# Fitting a minibinder to a YbjQ family protein

The surface we want to cover belongs to a YbjQ family protein from a Tissierellia bacterium. It comprises the exposed edge of a β-sheet, a neighboring hairpin, and helices bearing both oily and charged side chains. Our 88-residue minibinder lays a strand along that edge and rests its helices beside it.

The target sequence: MYLTKNPYDPKTHKSLGVIVETVIISSSFRADFDVFLKSFTQNTLREYEKMLEEAYPEVVARARAKAHYLGAEGIFNVSVGFETMYPGVVLIHFSGDAVGSL

The starting binder: RFFIYAVDSLAEQRDVVFNIIRDMLRLIIDFFEDEDNEDAGDPEIRAIAREIAPMKYPFREPFANIDGDDDDFRELLDLFERLEELLQ

Folding the sequences together gives this model.
């Protein structure tokens, strides 16, 4: 499945639908609460990098699966972003156009 | 270790975020209410927890970008107030 931020050419390709995928990733605070607190107050950048490394593959895999179900050959106009909702809680957004040949 | 939740709508996103924050606050409260937990009195751990309690400001306004359920918002506020009480 081809992914690009670039638009598709409507003379040769068509949109099969807009893909929107959202995942929320949170720290496991049930087992290691004191470690959880210290990691988010003392070295938050490193913890967010780990969260994104785990979450991006998941959101992309979901987007690819949805595009495949639609019969798309690629996802165009891809946009990926994230935002912190709360310490230890991150939301990742994926959007794009599932695209096939005319 | 992380938990990942896939959501298919803004309403589901709101519910997932609310549940995560509510469950986290309940675990924090249980941590400090446990009389057998020797770490509950640790000044360093209490100081870190006090940095979390003021984060109630996003929840004093309804989730501004998502239609709020007043009962859900009130529940979160009550949990933050309980945590502030335990950390006095």
């Amino acid at each position: 499945m081809y992914l690009t931020k670039n638009p598709y050419d409507p003379k040769t390709h068509k949109s099969l639908g807009v893909i929107v995928e959202t995942v929320i990733i949170s720290s496991s605070f049930r087992a290691d609460f004191d470690v959880f607190l210290k990691s988010f107050t003392q070295n938050t950048l490193r913890e967010y990098e780990k969260m994104l490394e785990e979450a991006y593959p998941e959101v992309v895999a979901r987007a690819r699966a949805k595009a495949h179900y639609l019969g798309a050959e690629g996802i165009f106009n891809v946009s990926v972003g994230f935002e912190t909702m709360y310490p230890g809680v991150v939301l990742i957004h994926f959007s794009g156009d599932a695209v096939g040949s005319l | 270790r992380f938990f990942i939740y896939a959501v298919d709508s803004l309403a589901e996103q709101r519910d997932v975020v609310f549940n995560i924050i509510r469950d986290m606050l309940r675990l924090i409260i249980d941590f400090f209410e446990d009389e057998d937990n020797e770490d509950a009195g640790d000044p360093e751990i209490r100081a870190i927890a006090r940095e979390i309690a003021p984060m109630k400001y996003p929840f004093r306004e309804p989730f501004a970008n998502i239609d709020g359920d007043d009962d859900d918002f009130r529940e979160l506020l009550d949990l933050f107030e309980r945590l502030e009480e335990l950390l006095q």

All the structures and binding effects here come from a predictive model, not from experiments. Each variant is built on the current lead, the best design so far, and judged against it.

## The strand edge and the helical face

We begin with serine in place of binder Phe3, phenylalanine in place of Val16 and arginine in place of Ile45. Phe3 pairs its backbone with target Ser26 and leans on Ser28, Val16 rests on target Ile24, and Ile45 grazes target Asp34 and Leu37.

Predicted binding is reduced. The model cannot place this binder reliably. A ring may be too bulky beside target Ile24, but any of the swaps could be responsible.

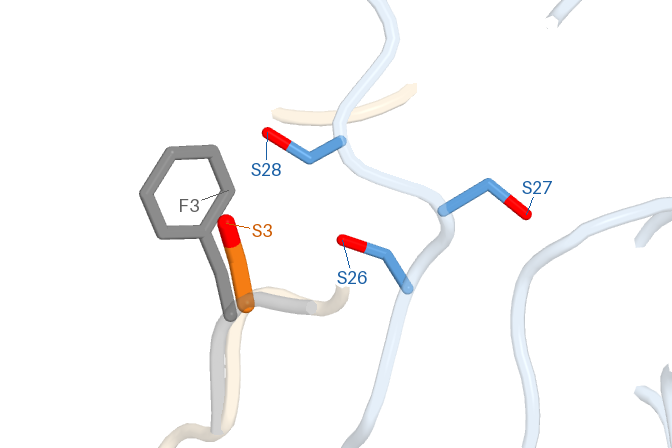
Serine in place of binder Phe3 near target Ser26, Ser27 and Ser28, with the old side chain gray, the new one orange and the target blue. The close-ups each come from a single predicted structure, whose polar contacts are dashed; a bond that most other predictions lack is treated as absent in the text.

Next come methionine in place of binder Ile21, leucine in place of Ala49 and histidine in place of Glu51. Ile21 meets target Tyr86, Ala49 has no lasting contact, and Glu51 brushes target Thr41.

The calculation shows little preference. Met21 still meets target Tyr86, while the other new residues find no partner. Binder Val17 gains that ring as Met24 and Phe80 lose it, perhaps an even trade.

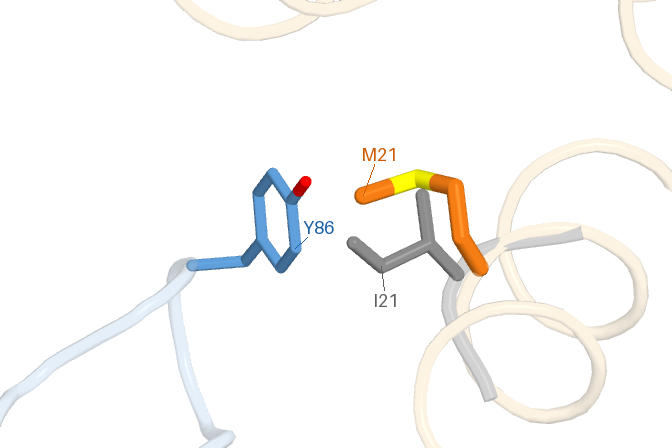
Methionine in place of binder Ile21, beside target Tyr86.

Now take serine in place of binder Asp8, phenylalanine in place of Met24 and histidine in place of Glu44. Asp8 forms a salt bridge with target Arg62 but sits near the like-charged Glu21. Met24 touches target Phe29, Phe36 and Tyr86; Glu44 has no steady partner.

Predicted binding is essentially unchanged. Phe24 keeps those aromatic neighbors and adds target Phe33, and His44 grazes target Lys38. Ser8 gives up both an attraction and a repulsion, which may cancel.

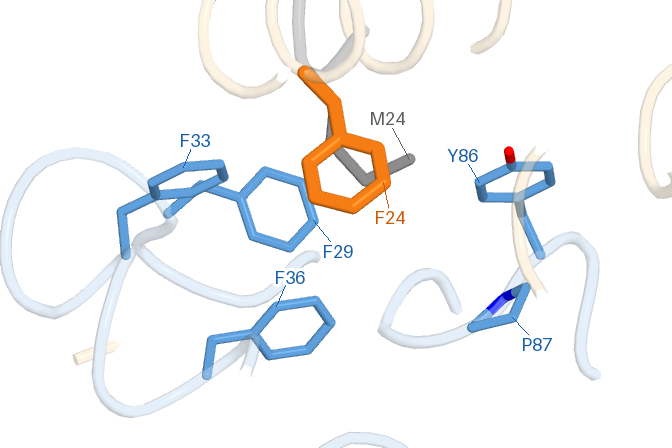
Phenylalanine in place of binder Met24, among target Phe29, Phe33, Phe36 and Tyr86.

Consider phenylalanine in place of binder Tyr5, aspartate in place of Val16 and leucine in place of Ile48. Tyr5 pairs its backbone with target Ile24, which both it and Val16 lie against. Ile48 contacts target Leu37 and Thr41.

This variant is less likely to bind, by the model, and has no dependable pose. Burying a charge against target Ile24 is a plausible cause, although the accompanying swaps prevent a firm attribution.

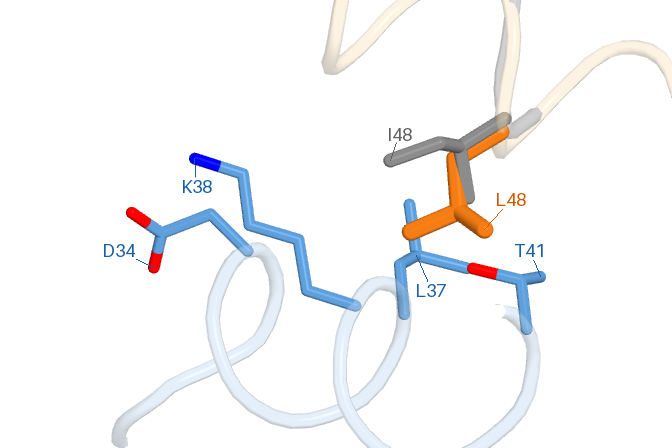
Leucine in place of binder Ile48, overlaid on the earlier pose near target Leu37 and Thr41.

## The aromatic patch and the binder's tip

Here we have histidine in place of binder Phe3, lysine in place of Ile28 and methionine in place of Phe80. The old side chains touch target Ser28, Phe33 and Tyr86, respectively.

The calculation disfavors the combination. Its docking is uncertain, leaving no trustworthy contacts to explain why.

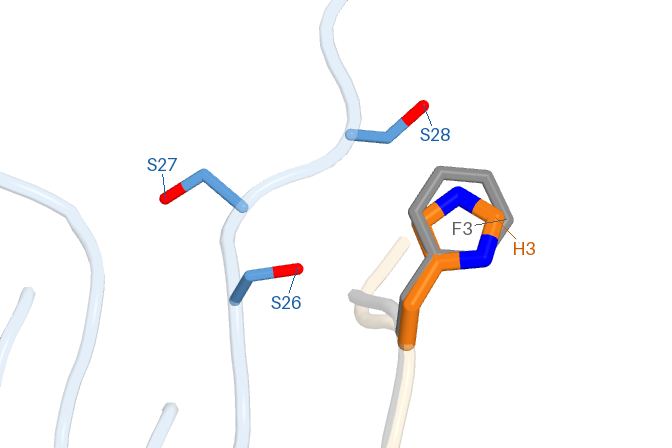
Histidine in place of binder Phe3, near target Ser26 through Ser28.

Another variant has lysine in place of binder Arg1, glutamine in place of Leu27 and arginine in place of Ile28. Arg1 lies against target Ser28 and pairs with its backbone, while Leu27 and Ile28 cover target Phe29 and Phe33.

By the model, it is about as likely to bind. Lys1 preserves the backbone bond, and Gln27 only skims target Phe29 and Arg30. Arg28 lies along target Phe33 and hydrogen-bonds to Tyr86, possibly making up for the lost packing.

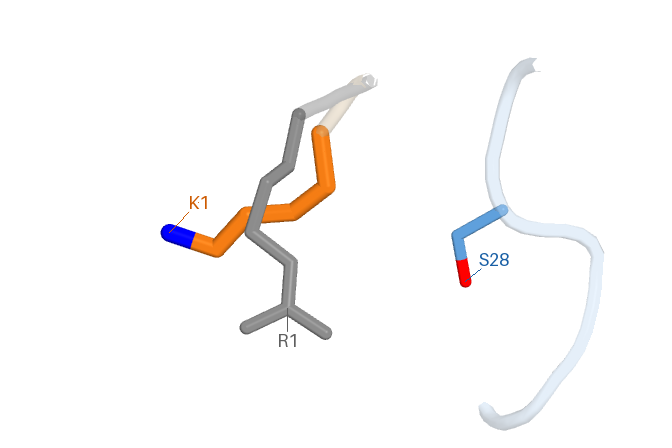
Lysine in place of binder Arg1, beside target Ser28.

Then we put tryptophan in place of binder Asp8, tryptophan in place of Leu27 and leucine in place of Met55. Asp8 sits by target Glu21 and Arg62, Leu27 by target Phe29, and Met55 against target Tyr86 and Pro87.

Predicted binding falls, and no convincing arrangement emerges. The large indole rings may crowd the interface, though that remains a guess.

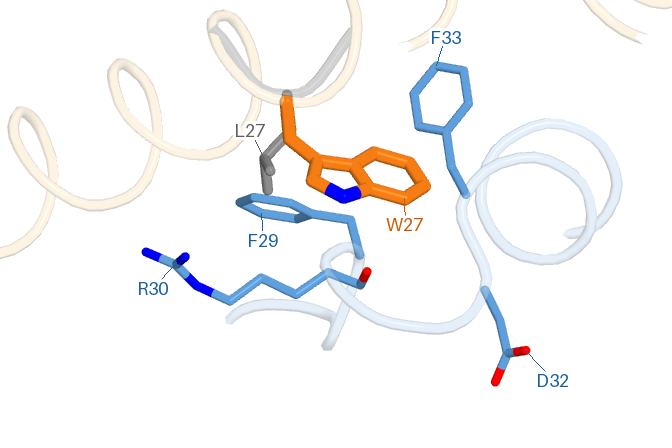
Tryptophan in place of binder Leu27, overlaid on the earlier pose near target Phe29, Arg30 and Phe33.

## Around the hairpin

Try glycine in place of binder Arg1 and arginine in place of Pro62. Arg1 contacts target Ser28 through backbone and side chain; Pro62 has no regular contact.

The calculation favors this pair, which becomes the current lead. Gly1 keeps the backbone bond. The binder's new Arg62 forms a salt bridge with target Glu83 and lies against Met85. Arginine's charged tip and long stem suit those neighbors and probably explain the gain, though the swap is not tested alone.

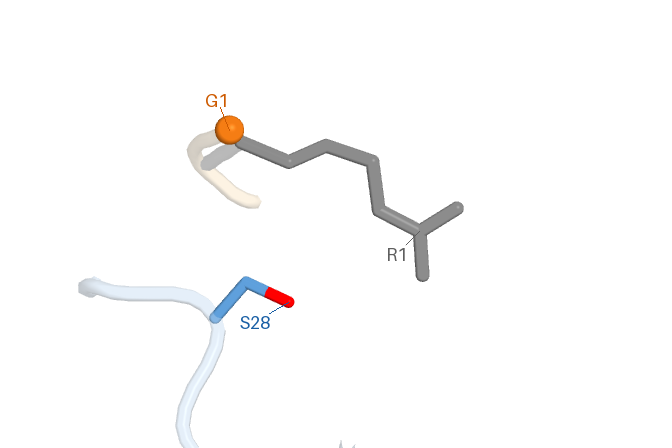
Glycine in place of binder Arg1, next to target Ser28.

Now a single swap: glutamine in place of binder Met55, a loop residue resting on target Tyr86.

Predicted binding improves, and Gln55 is carried forward. It makes no steady target contact, while binder Asp23 regains a salt bridge with target Arg30. A polar amide may suit an exposed loop better than an oily side chain, but the contacts do not settle the reason.

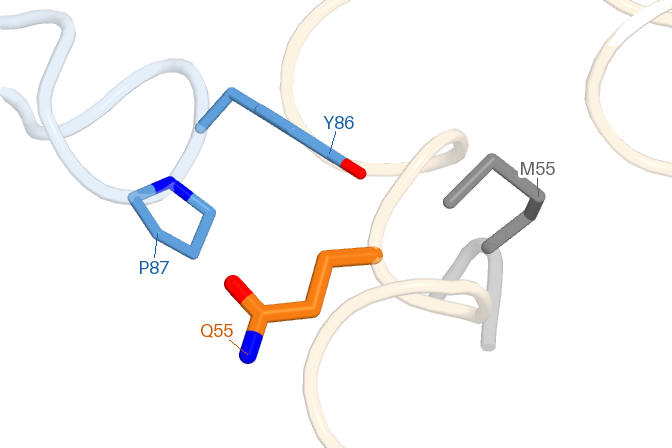
Glutamine in place of binder Met55, near target Tyr86 and Pro87.

To that lead we add serine in place of binder Gly1, leucine in place of Ile45 and histidine in place of Ala53. Gly1 pairs with target Ser28, Ile45 skims target Asp34, Leu37 and Lys38, and Ala53 grazes target Tyr86.

The result is more likely to bind, by the model, so all three swaps go forward. Ser1 holds the backbone bond and His53 has no steady partner. Leu45 settles against target Leu37 and Lys38, and binder Phe32 also reaches Leu37. Fuller coverage of this helix may outweigh losing the bridge from binder Asp23 and the contact from Phe80.

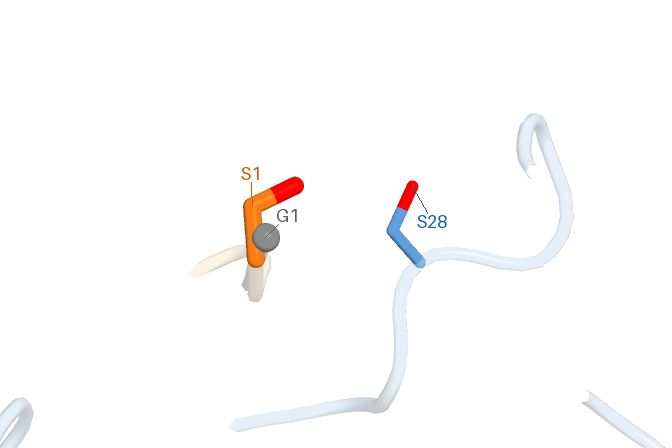
Serine in place of binder Gly1, beside target Ser28.

What about aspartate in place of binder Glu81, which makes no lasting contact with the target?

Predicted binding drops sharply. Asp81 makes none either, yet binder Ile52 loses its backbone hydrogen bond to target Tyr86, and binder Tyr57 leaves target Tyr86 and Pro87. Some contacts appear elsewhere. Aspartate is a poorer helix former than glutamate, so the effect may travel through the binder's own fold.

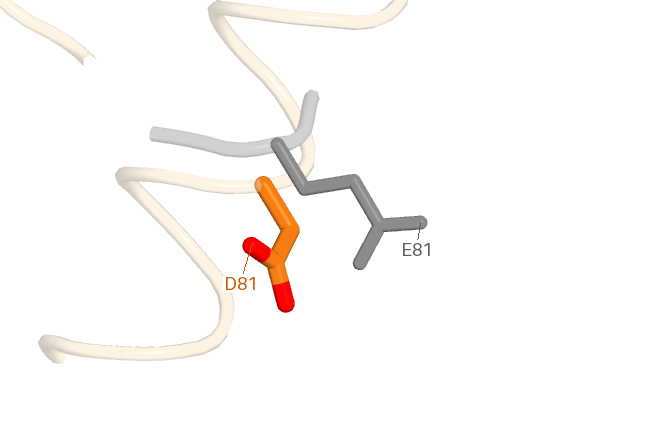
Aspartate in place of binder Glu81, with no target residue close enough to show.

## Hydrophobic contacts across the interface

We turn to alanine in place of binder Ile4, methionine in place of Phe31 and valine in place of Ile52. Ile4 nestles among target Val23, Ile25, Glu54 and Glu58, and Phe31 meets target Phe33. Ile52 touches target Pro87 and bonds through its backbone to Tyr86.

The calculation strongly disfavors this variant and finds no reliable pose. Shortening the isoleucines could leave gaps at separate parts of the interface.

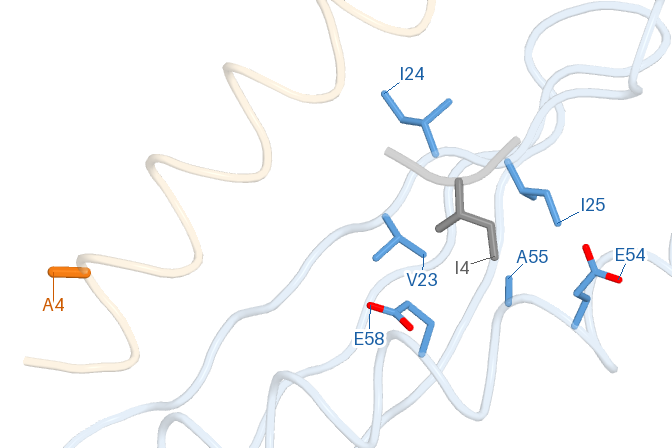
Alanine in place of binder Ile4, overlaid on the earlier pose near target Val23, Ile25, Glu54 and Glu58.

Next is aspartate in place of binder Ser1, valine in place of Ile20 and leucine in place of Phe63. Ser1 pairs with target Ser28, Ile20 rests on target Ser26, and Phe63 covers target Met85.

By the model, binding becomes far less likely, with the binder's placement unresolved. The smaller hydrophobic side chains may fall short of their partners, though the added charge could also matter.

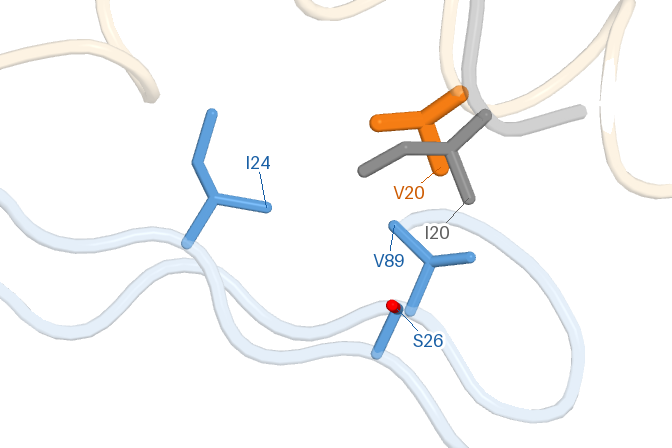
Valine in place of binder Ile20, overlaid on the earlier pose near target Ile24, Ser26 and Val89.

Take alanine in place of binder Asp8, glycine in place of Phe31 and threonine in place of Phe59. Asp8 is near target Glu21, Phe31 is against target Phe33, and Phe59 spans target Met85 and Tyr86.

Predicted binding is greatly reduced, and the binder shifts position. Ala8 and Thr59 have no steady partners, and Gly31 hardly reaches target Phe33. Removing the rings likely costs much packing, and glycine may also loosen the helix.

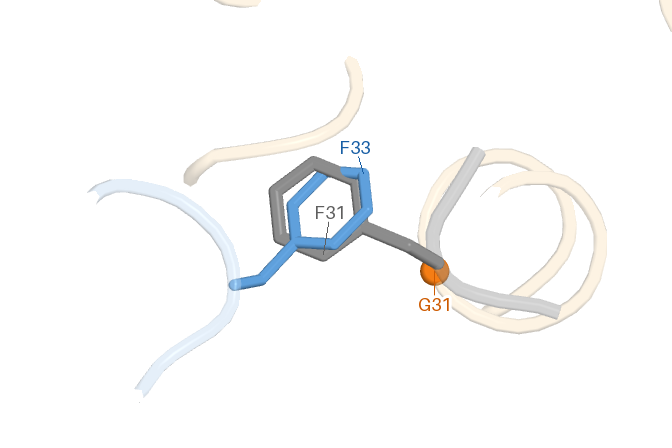
Glycine in place of binder Phe31, beside target Phe33.

Now we use methionine in place of both binder Leu27 and Phe31. Each touches target Phe33, and Leu27 also meets Phe29.

Predicted binding holds about level. Met27 retains target Phe29, Met31 retains Phe33, and binder Ile48 and Ile52 pick up target Phe40. A flexible hydrophobic chain apparently can replace the ring at binder position 31. That points suspicion toward the shortened isoleucines in the earlier variant containing Met31.

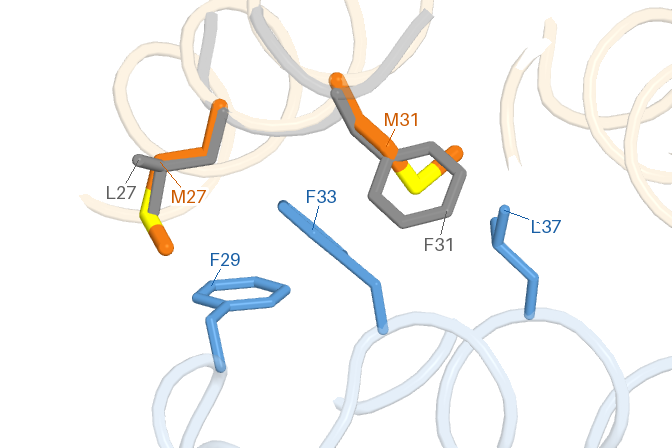
Methionines in place of binder Leu27 and Phe31, near target Phe29, Phe33 and Leu37.

Here is alanine in place of binder Ile52 alone, the residue that touches target Pro87 and hydrogen-bonds to Tyr86.

The swap is heavily disfavored by the calculation. Ala52 keeps the backbone bond and meets target Phe40, but no longer reaches Pro87. Isoleucine's bulk seems to matter, whether against the hairpin or within the binder, which would also fit the earlier result with valine.

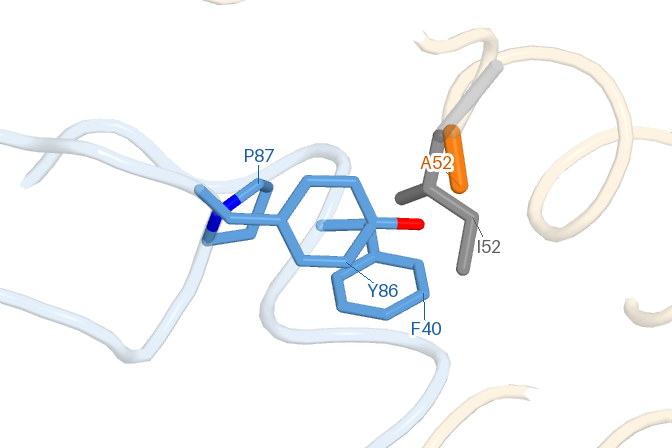
Alanine in place of binder Ile52, near target Phe40, Tyr86 and Pro87.

## The paired strand and the adjoining loop

Consider valine in place of binder Phe3, proline in place of Val7 and tyrosine in place of Pro58. Phe3 pairs with target Ser26 and touches Ser28. Val7 pairs with target Thr22 and contacts it and Ile24, while Pro58 meets target Met85.

This variant is much less likely to bind, by the model. Val3 keeps its backbone bond, but Tyr58 loses target Met85, and Pro7 retains only its contact with Ile24. Proline has no amide hydrogen to donate, which probably frays the strand pairing.

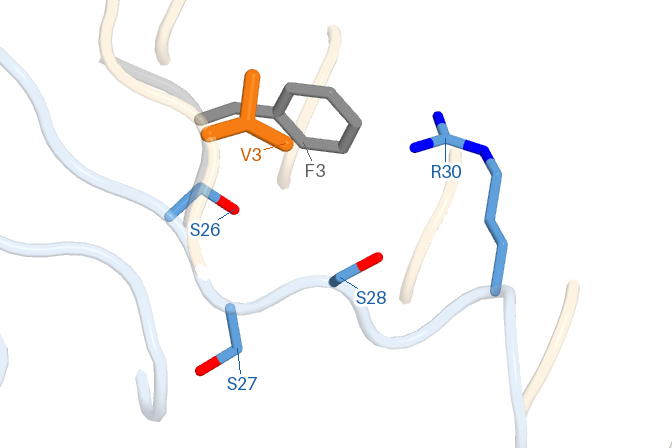
Valine in place of binder Phe3, near target Ser26, Ser28 and Arg30.

Then come glycine in place of binder Ser1, arginine in place of Phe3 and alanine in place of Ile28. Ser1 and Phe3 pair with target Ser28 and Ser26, Phe3 also leans on Ser28, and Ile28 now touches target Leu37.

The calculation favors this variant, making it the current lead. Gly1 adds further hydrogen bonding to target Ser28, Arg3 keeps the strand pairing, and Ala28 meets target Phe33. Binder Asp23 recovers its bridge to target Arg30, and Ile20 reaches target Val89. The helix may seat more snugly, though no single swap can claim the credit.

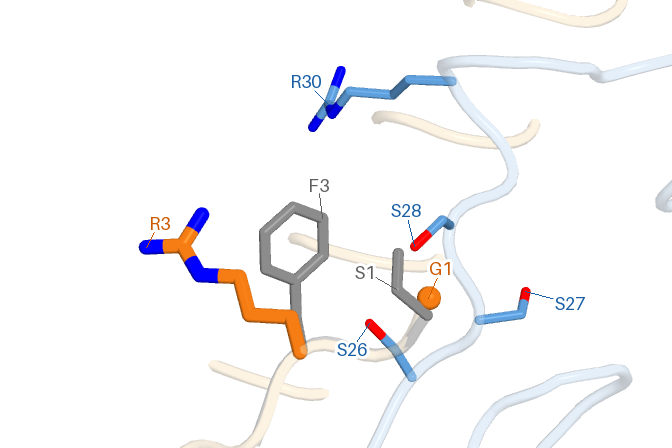
Arginine in place of binder Phe3 and glycine in place of Ser1, near target Ser26, Ser28 and Arg30.

We put tryptophan in place of binder Asp23, valine in place of Leu27 and lysine in place of Pro54. Asp23 bridges to target Arg30 and touches Phe29, Leu27 contacts both plus target Phe33, and Pro54 brushes target Tyr86.

Predicted binding suffers badly. Trp23 lies against target Phe29 and Arg30 but cannot supply a negative charge, Val27 loses Arg30, and Lys54 finds no partner. Weaker charge pairing and shorter reach are plausible causes.

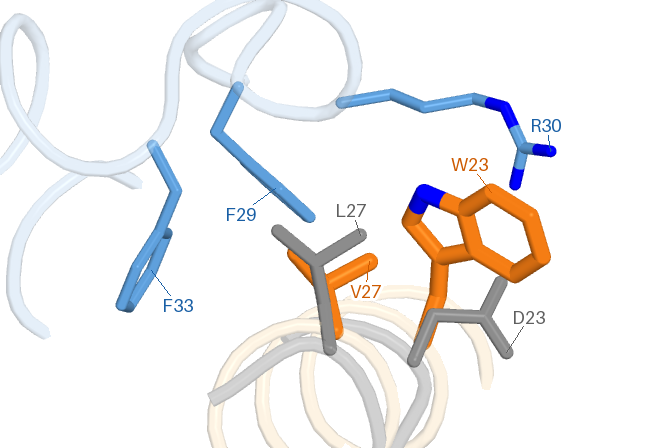
Tryptophan in place of binder Asp23 and valine in place of Leu27, near target Phe29, Arg30 and Phe33.

## The whole interface

The best design overall keeps Gly1, Arg3, Ala28, Leu45, His53, Gln55 and Arg62. The calculation favors it by a wide margin over the start and is confident about its interface.

Its sequence: GFRIYAVDSLAEQRDVVFNIIRDMLRLAIDFFEDEDNEDAGDPELRAIAREIHPQKYPFRERFANIDGDDDDFRELLDLFERLEELLQ

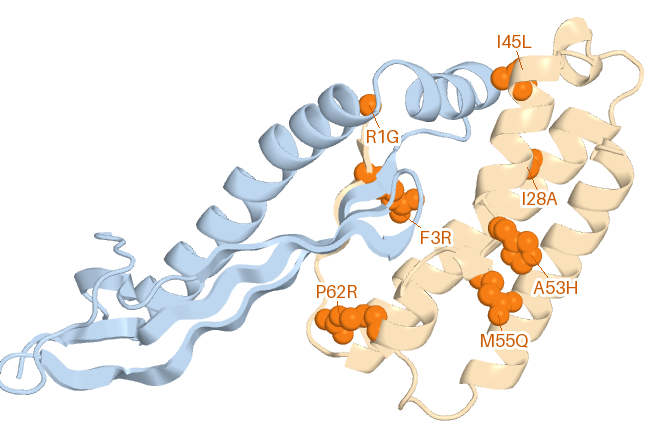
The final complex, with the target pale blue, the binder pale orange and side chains that differ from the start as orange spheres.

So what does this target want? The predictions favor a strand whose backbone pairs binder positions 1, 3, 5 and 7 with target Ser28, Ser26, Ile24 and Thr22. Glycine or serine suits position 1, and position 3 needs no ring. Hydrophobic Phe2 and Ile4 cover target Ile25 and its neighbors, with binder Val16 and Ile20 alongside the sheet.

They also favor hydrophobic side chains at binder positions 24, 27 and 31 against target Phe29 and Phe33, with alanine sufficient at 28, and at 45 and 48 against target Leu37. Around target Met85, Tyr86 and Pro87, the preferred binder keeps Ile52 and the rings of Tyr57, Phe59 and Phe63, with glutamine at 55. Its Asp23 and Arg62 complement target Arg30 and Glu83.

The clearest predicted penalties come from trimming binder Ile52 and shortening Glu81, even though the latter has no steady target contact. On weaker evidence, from combined swaps, the predictions argue against proline at binder position 7, charge or bulk at 16, and shrinking the residues at 4, 20, 59 or 63.